# Shaping a minibinder for an ArnR1-like winged helix protein

The starting design is a 63-residue minibinder with two main helices, and the prediction cannot settle on where it sits against its target, an ArnR1-like winged helix-turn-helix domain-containing protein from Nitrososphaera viennensis.

Target: MLMKSFDPDIRVLCRLAEAFSNAISLKKTHLHLASRLRWDLFNKYIEWLCANNYVLTDGNTYCLTSSGKEMFAKCLEFNVYLYGQRRT

Starting binder: QSVHDIAPEIAKARLEALLVKEGATTREERYRVLRRVFKMFLKLRKKLQAEKDARDAATGNHN

This is the structural model for those sequences.
């Protein structure tokens, strides 16, 4: 069931995008650390990603779908506009 | 082709022009505009995919 009111933060999505940029698949704990979120909020992000078919999982590892790759690429583009041209 | 009409794709130049039009100069102001545009992008992509799936089903893509 899709959560109607969930509104993900682009900055969180960018942190997840960077984690996925270096790996084909990632463990949930790696994504959790990358997100810098408390566990309960992180799980809402995971539910949202799966519900929208941006990631697939076997329960412990996560990988991007084609639409997930596109969505995360857009997040990284938007991040440039948040921070100008620097990302350090 | 207005940004407010949920354009199918948002070019880099159009996004920067929108930030200027909205008067978004602080990082927080820029974030609010970008968040709105990002949500519109997600809605549009979902709508386009749903329309494509419906079109594929209607054209007999189910042998």
């Amino acid at each position: 069931m899709l959560m109607k009111s969930f509104d993900p933060d682009i900055r969180v999505l960018c942190r997840l995008a960077e984690a996925f940029s270096n790996a084909i698949s990632l463990k949930k704990t790696h994504l959790h650390l990358a997100s810098r979120l408390r566990w309960d909020l992180f799980n809402k992000y995971i539910e949202w990603l799966c519900a929208n078919n941006y990631v697939l999982t076997d329960g412990n590892t996560y990988c991007l779908t084609s639409s997930g790759k596109e969505m995360f690429a857009k997040c990284l583009e938007f991040n440039v506009y948040l921070y100008g041209q620097r990302r350090t | 082709q207005s940004v407010h009409d949920i354009a199918p794709e948002i070019a880099k130049a159009r996004l920067e022009a929108l930030l200027v039009k909205e008067g978004a100069t602080t990082r927080e102001e820029r974030y609010r505009v970008l968040r709105r545009v990002f949500k519109m992008f997600l809605k549009l992509r979902k709508k386009l995919q749903a329309e494509k799936d419906a079109r594929d089903a209607a054209t007999g893509n189910h042998n």

All structures and effects on binding here are computed estimates, presumably sensible but never measured. Each step mutates the parent sequence, meaning the best binder so far.

## Step 1: F38→Q and F41→I

Problem: Two phenylalanines on binder helix 2, neither with a definite partner, become polar glutamine and branched isoleucine. Going by the prediction, would I regret ordering this?

Solution: Probably; predicted binding gets worse, and the parent sequence stays. The variant has no reliable placement either, so contacts cannot explain the loss.

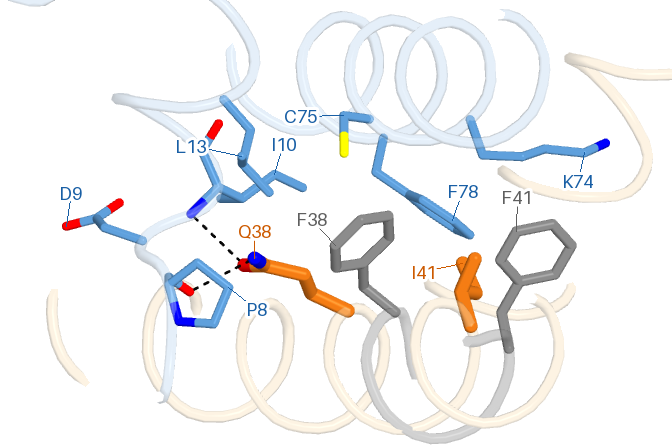
F38→Q and F41→I near target I10, L13, K74 and F78, with old side chains gray, new ones orange and target residues blue. Only one of the repeated predictions is pictured each time, with dashes for its possible hydrogen bonds; the text follows the consensus of the predictions, so the two can differ.

## Step 2: L19→F and F38→I

Problem: Binder helix 1 gains an aromatic ring and helix 2 gives one up, at positions without established contacts. What does this do to predicted affinity?

Solution: It lowers it, and both mutations are dropped. The docking remains uncertain, and neither mutation can be blamed alone.

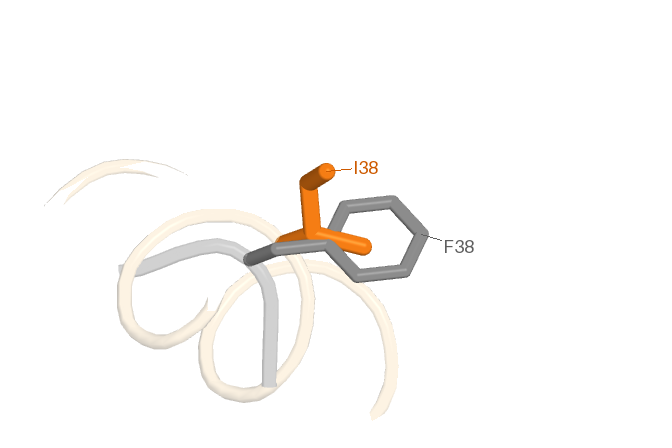
F38→I, with the old binder laid onto the new pose and no target residue near enough to draw.

## Step 3: L19→Y

Problem: Binder L19, with no known partner, becomes tyrosine. What happens to binding?

Solution: It is predicted to be roughly unchanged, and L19 stays. The added ring and hydroxyl leave the binder's position unresolved.

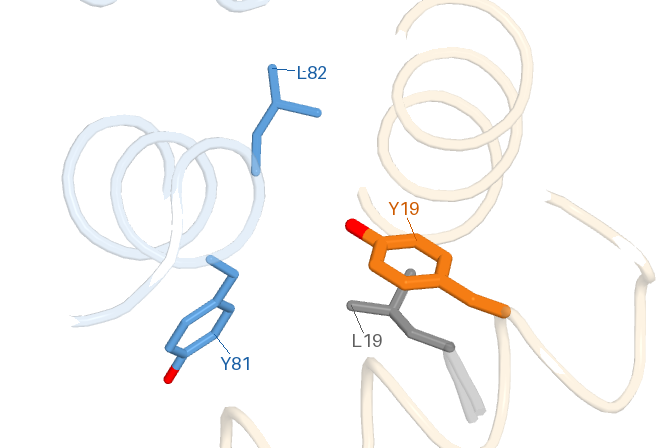
L19→Y with target Y81 and L82.

## Step 4: E16→W

Problem: Acidic E16 on binder helix 1, also without dependable contacts, becomes bulky tryptophan. Is predicted binding up, down or flat?

Solution: Flat, so E16 stays. No trustworthy interface emerges.

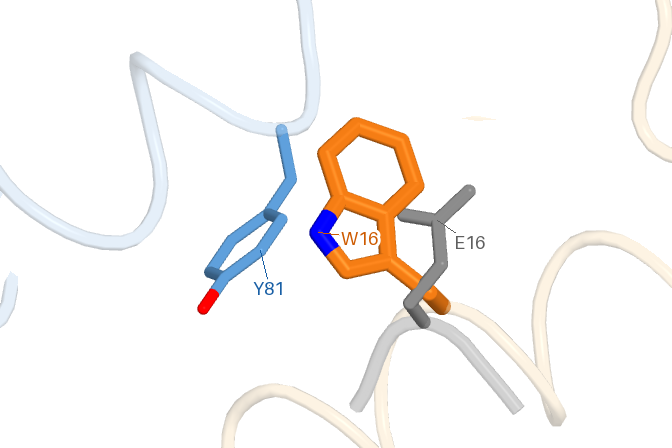
E16→W with target Y81.

## Step 5: K12→R

Problem: K12 on binder helix 1, its neighbors on the target uncertain, becomes arginine and keeps its positive charge. Is that a predicted gain or loss?

Solution: Neither. The binder still lacks a clear site, and the starting design remains the parent sequence.

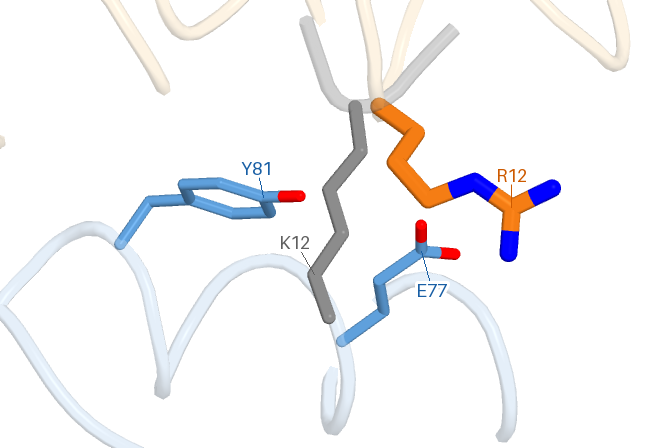
K12→R with target E77 and Y81.

## Step 6: R35→Q and R45→H

Problem: Two arginines on binder helix 2, neither with a settled partner, become shorter polar residues. Should this variant bind better or worse than the parent sequence?

Solution: Better, in the prediction, and both mutations carry forward. The binder now has a defined position. Its Q35 hydrogen-bonds to the backbone of target P8 and I10 and rests against that isoleucine, while its H45 meets target S67 and hydrogen-bonds to target E70. These contacts plausibly fix helix 2 at two separate points, though each mutation's share is unknown.

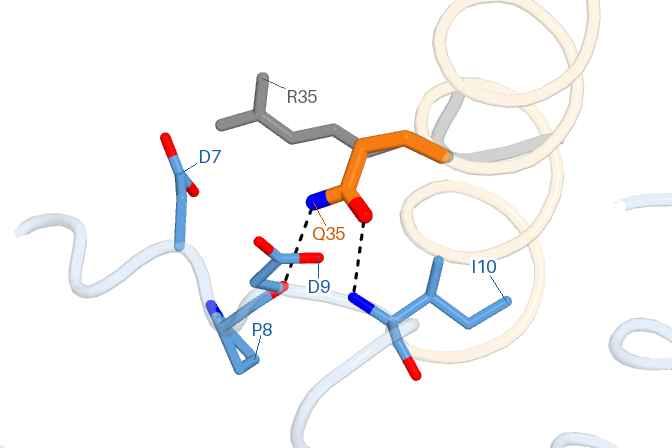
R35→Q with target D7, P8, D9 and I10.

## Step 7: P8→Y

Problem: P8 on binder helix 1 makes no consistent contact with the target. Is tyrosine here something I'd regret ordering?

Solution: No, predicted binding improves, and Y8 is kept. Its ring lies against target K74, E77 and F78. Binder D5 gains a salt bridge to target K74, binder A11 reaches target F78, and binder E16 hydrogen-bonds to target Y81. Meanwhile binder L34, V37 and F38 lose their packing against target Y81, F78 and M71, respectively. Replacing proline may regularize helix 1 while supplying a ring that draws it into the interface.

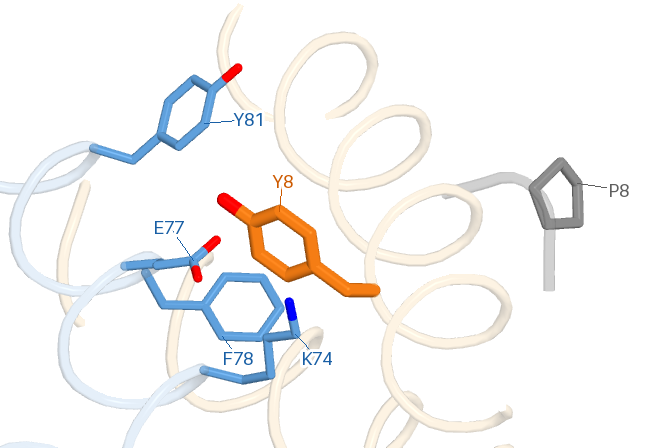
P8→Y with target K74, E77, F78 and Y81, the old binder laid onto the new pose.

## Step 8: F41→Y

Problem: F41 on binder helix 2 rests against target K74 and F78. What does adding a hydroxyl, to make tyrosine, do to affinity?

Solution: It raises predicted affinity, and Y41 joins the parent sequence. The ring keeps the same partners. Elsewhere, binder H4 gains a hydrogen bond to target S67 and contact with target M71, and binder Y8 hydrogen-bonds to target E77. The new hydroxyl shows no bond of its own to the target, so it may act by subtly reseating the binder.

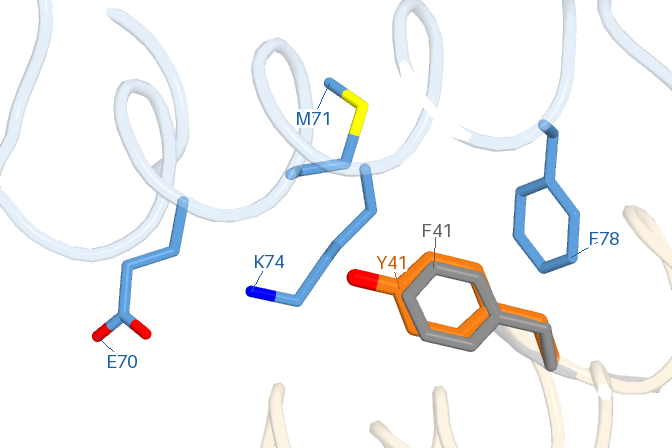
F41→Y with target E70, M71, K74 and F78.

## Step 9: L34→M and Y41→F

Problem: Binder L34, nestled among target I10, F78 and L82, becomes flexible methionine, while binder Y41, against target K74 and F78, loses its hydroxyl. What happens to binding?

Solution: It is predicted to get much weaker, and the pair is discarded. Both positions keep their partners, but binder H4 loses its hydrogen bond to target S67. Undoing step 8 is a likely contributor; methionine's own effect cannot be separated out.

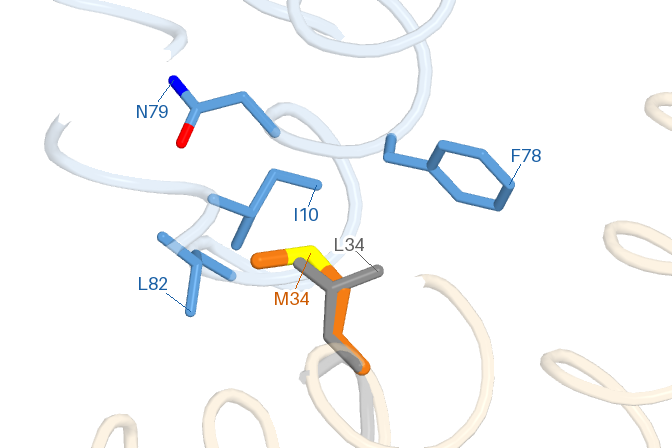
L34→M with target I10, F78, N79 and L82.

## Step 10: Y8→W and K39→F

Problem: Binder Y8 lies against target K74, E77 and F78, hydrogen-bonding to the glutamate. K39 on binder helix 2 forms a salt bridge with target D7. With tryptophan and phenylalanine in their places, is predicted binding up, down or flat?

Solution: Down, so neither is kept. Binder W8 preserves the tyrosine's contacts, while binder F39 touches target D7 and P8 but cannot pair with a charge. Packing also shifts elsewhere, with binder A11 leaving target F78. The lost salt bridge is a plausible cause, though the larger ring may contribute too.

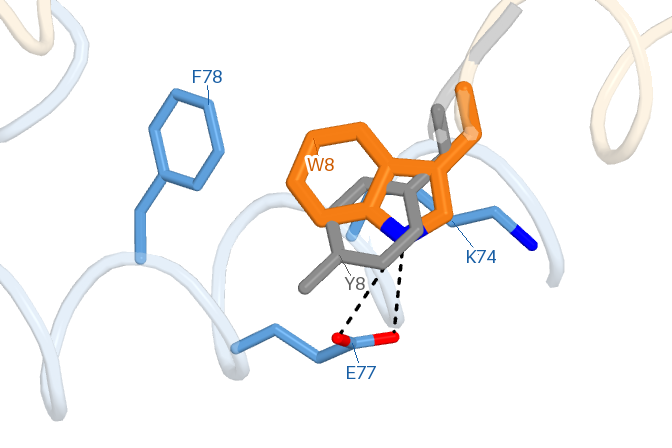
Y8→W with target K74, E77 and F78.

## Step 11: H4→F

Problem: H4, early in binder helix 1, touches target S67, E70 and M71 and hydrogen-bonds to the serine's side chain and backbone. Would phenylalanine be a gain or a loss?

Solution: A predicted loss, and H4 stays. Phenylalanine touches the same residues plus target K74, but its ring has no nitrogen for hydrogen bonding. Binder Y8 and R30 also lose hydrogen bonds, to target E77 and the backbone of target Y81, respectively. This spot seems to value polarity over extra hydrophobic surface.

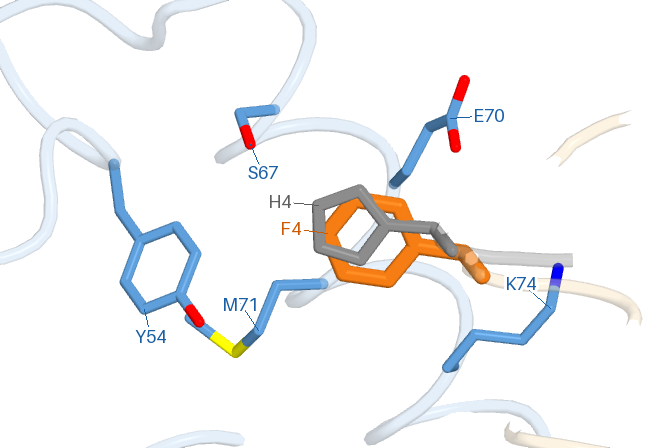
H4→F with target Y54, S67, E70, M71 and K74.

## Step 12: F38→D and K46→Q

Problem: Binder F38 occupies a hydrophobic patch of target I10, L13, C75 and F78, and binder K46 hydrogen-bonds to target N52. With aspartate and glutamine there, should the variant bind better or worse?

Solution: Far worse, by prediction, and the parent sequence stands. The binder no longer docks convincingly. Burying a carboxylate among nonpolar side chains is the likely cost, although K46→Q may share the blame.

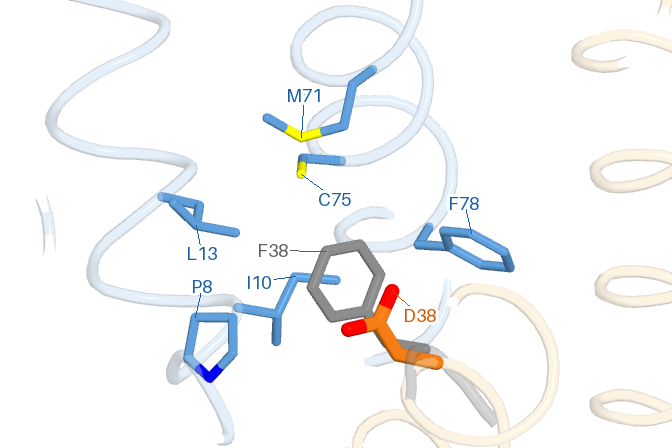
F38→D with target I10, L13, C75 and F78, the variant laid onto the earlier design's pose.

## Step 13: L42→I

Problem: L42 on binder helix 2 leans on target W48. Isoleucine moves the side chain's branch closer to the backbone. Would I regret ordering it?

Solution: No, modelled binding improves, and I42 is adopted. It touches both W48 and Y54 of the target, and binder H45 now rests against that tyrosine and hydrogen-bonds to it. A closer fit here apparently outweighs the hydrogen bonds lost from binder H4 to the target S67 backbone and from binder Y8 to target E77.

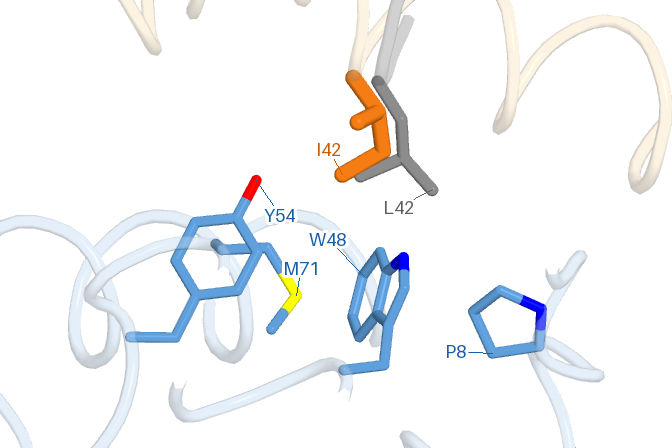
L42→I with target P8, W48, Y54 and M71.

## Step 14: F38→L

Problem: Binder F38, still against target I10, L13, C75 and F78, becomes the smaller leucine. What does that do to affinity?

Solution: Nothing meaningful; predicted affinity holds steady, and F38 stays. Leucine reaches only target I10. Binder R30 gains contact with target L82, while binder I42 slips off target Y54. The ring appears dispensable in this setting, perhaps because leucine keeps the spot nonpolar.

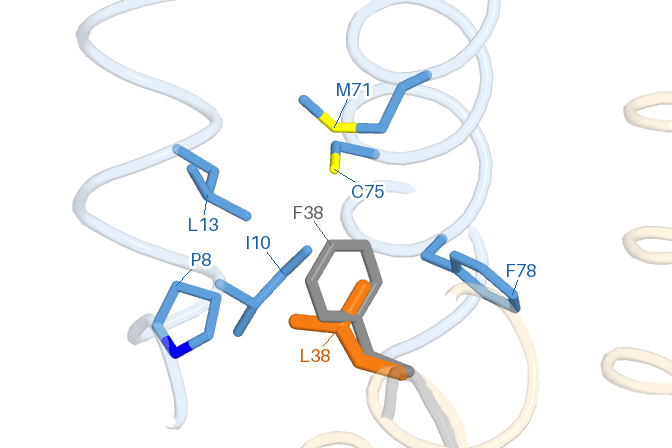
F38→L with target I10, L13, C75 and F78.

## Step 15: V37→T

Problem: V37 on binder helix 2 only grazes target F78. What happens to binding with threonine, similar in shape but polar?

Solution: Very little, according to the prediction, and V37 remains. Threonine brushes the same ring just as lightly, which suggests a peripheral position.

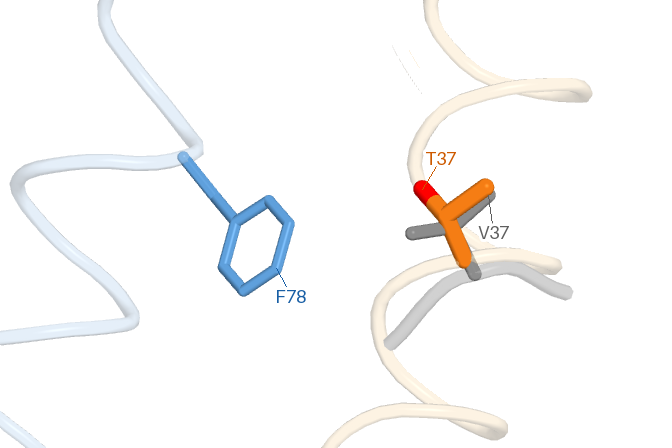
V37→T with target F78.

## Step 16: Y41→F

Problem: Binder Y41 now contacts target M71, K74 and F78. With only its hydroxyl removed, is predicted binding up, down or flat?

Solution: Sharply down, so Y41 stays. Phenylalanine keeps target K74 and F78 but loses target M71. Target Y54 loses both its contact with binder I42 and its hydrogen bond with binder H45, and a new bond from binder H4 to target E70 evidently does not compensate. As in step 8, the hydroxyl seems to help seat other parts of the interface, and its removal could account for step 9.

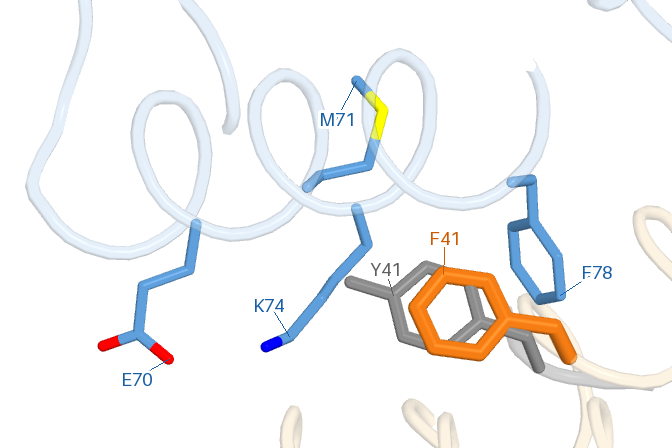
Y41→F with target E70, M71, K74 and F78.

## The resulting design: P8→Y, R35→Q, F41→Y, L42→I and R45→H

The best design overall is the one from step 13. It is predicted to bind far better than the start, with a confidently modelled interface.

Final binder: QSVHDIAYEIAKARLEALLVKEGATTREERYRVLQRVFKMYIKLHKKLQAEKDARDAATGNHN

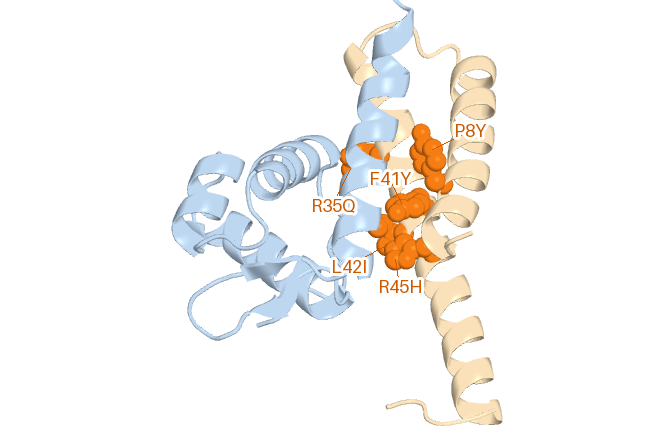
The whole final complex, with the target pale blue, the binder pale orange and side chains that differ from the start as orange spheres.

## What this target wants

The predictions favor a nonpolar center, with binder L34 and F38 against target I10 and F78; leucine serves about equally well at position 38. Beside it they favor tyrosines at binder positions 8 and 41, lying against target K74 and F78, and isoleucine at 42 against target W48 and Y54.

Around that center, the favored design places polar side chains. Binder H4 bonds to target S67, Q35 to the target backbone at P8 and I10, H45 to target Y54, K46 to target N52, and E16 to target Y81. Binder D5 and K39 pair with the opposite charges of target K74 and D7.

The predictions argue most clearly against removing the hydroxyl of binder Y41, and also against a nonpolar ring in place of H4. A negative charge at binder position 38 and loss of the positive charge at 39 look unfavorable too, though that evidence comes only from paired mutations.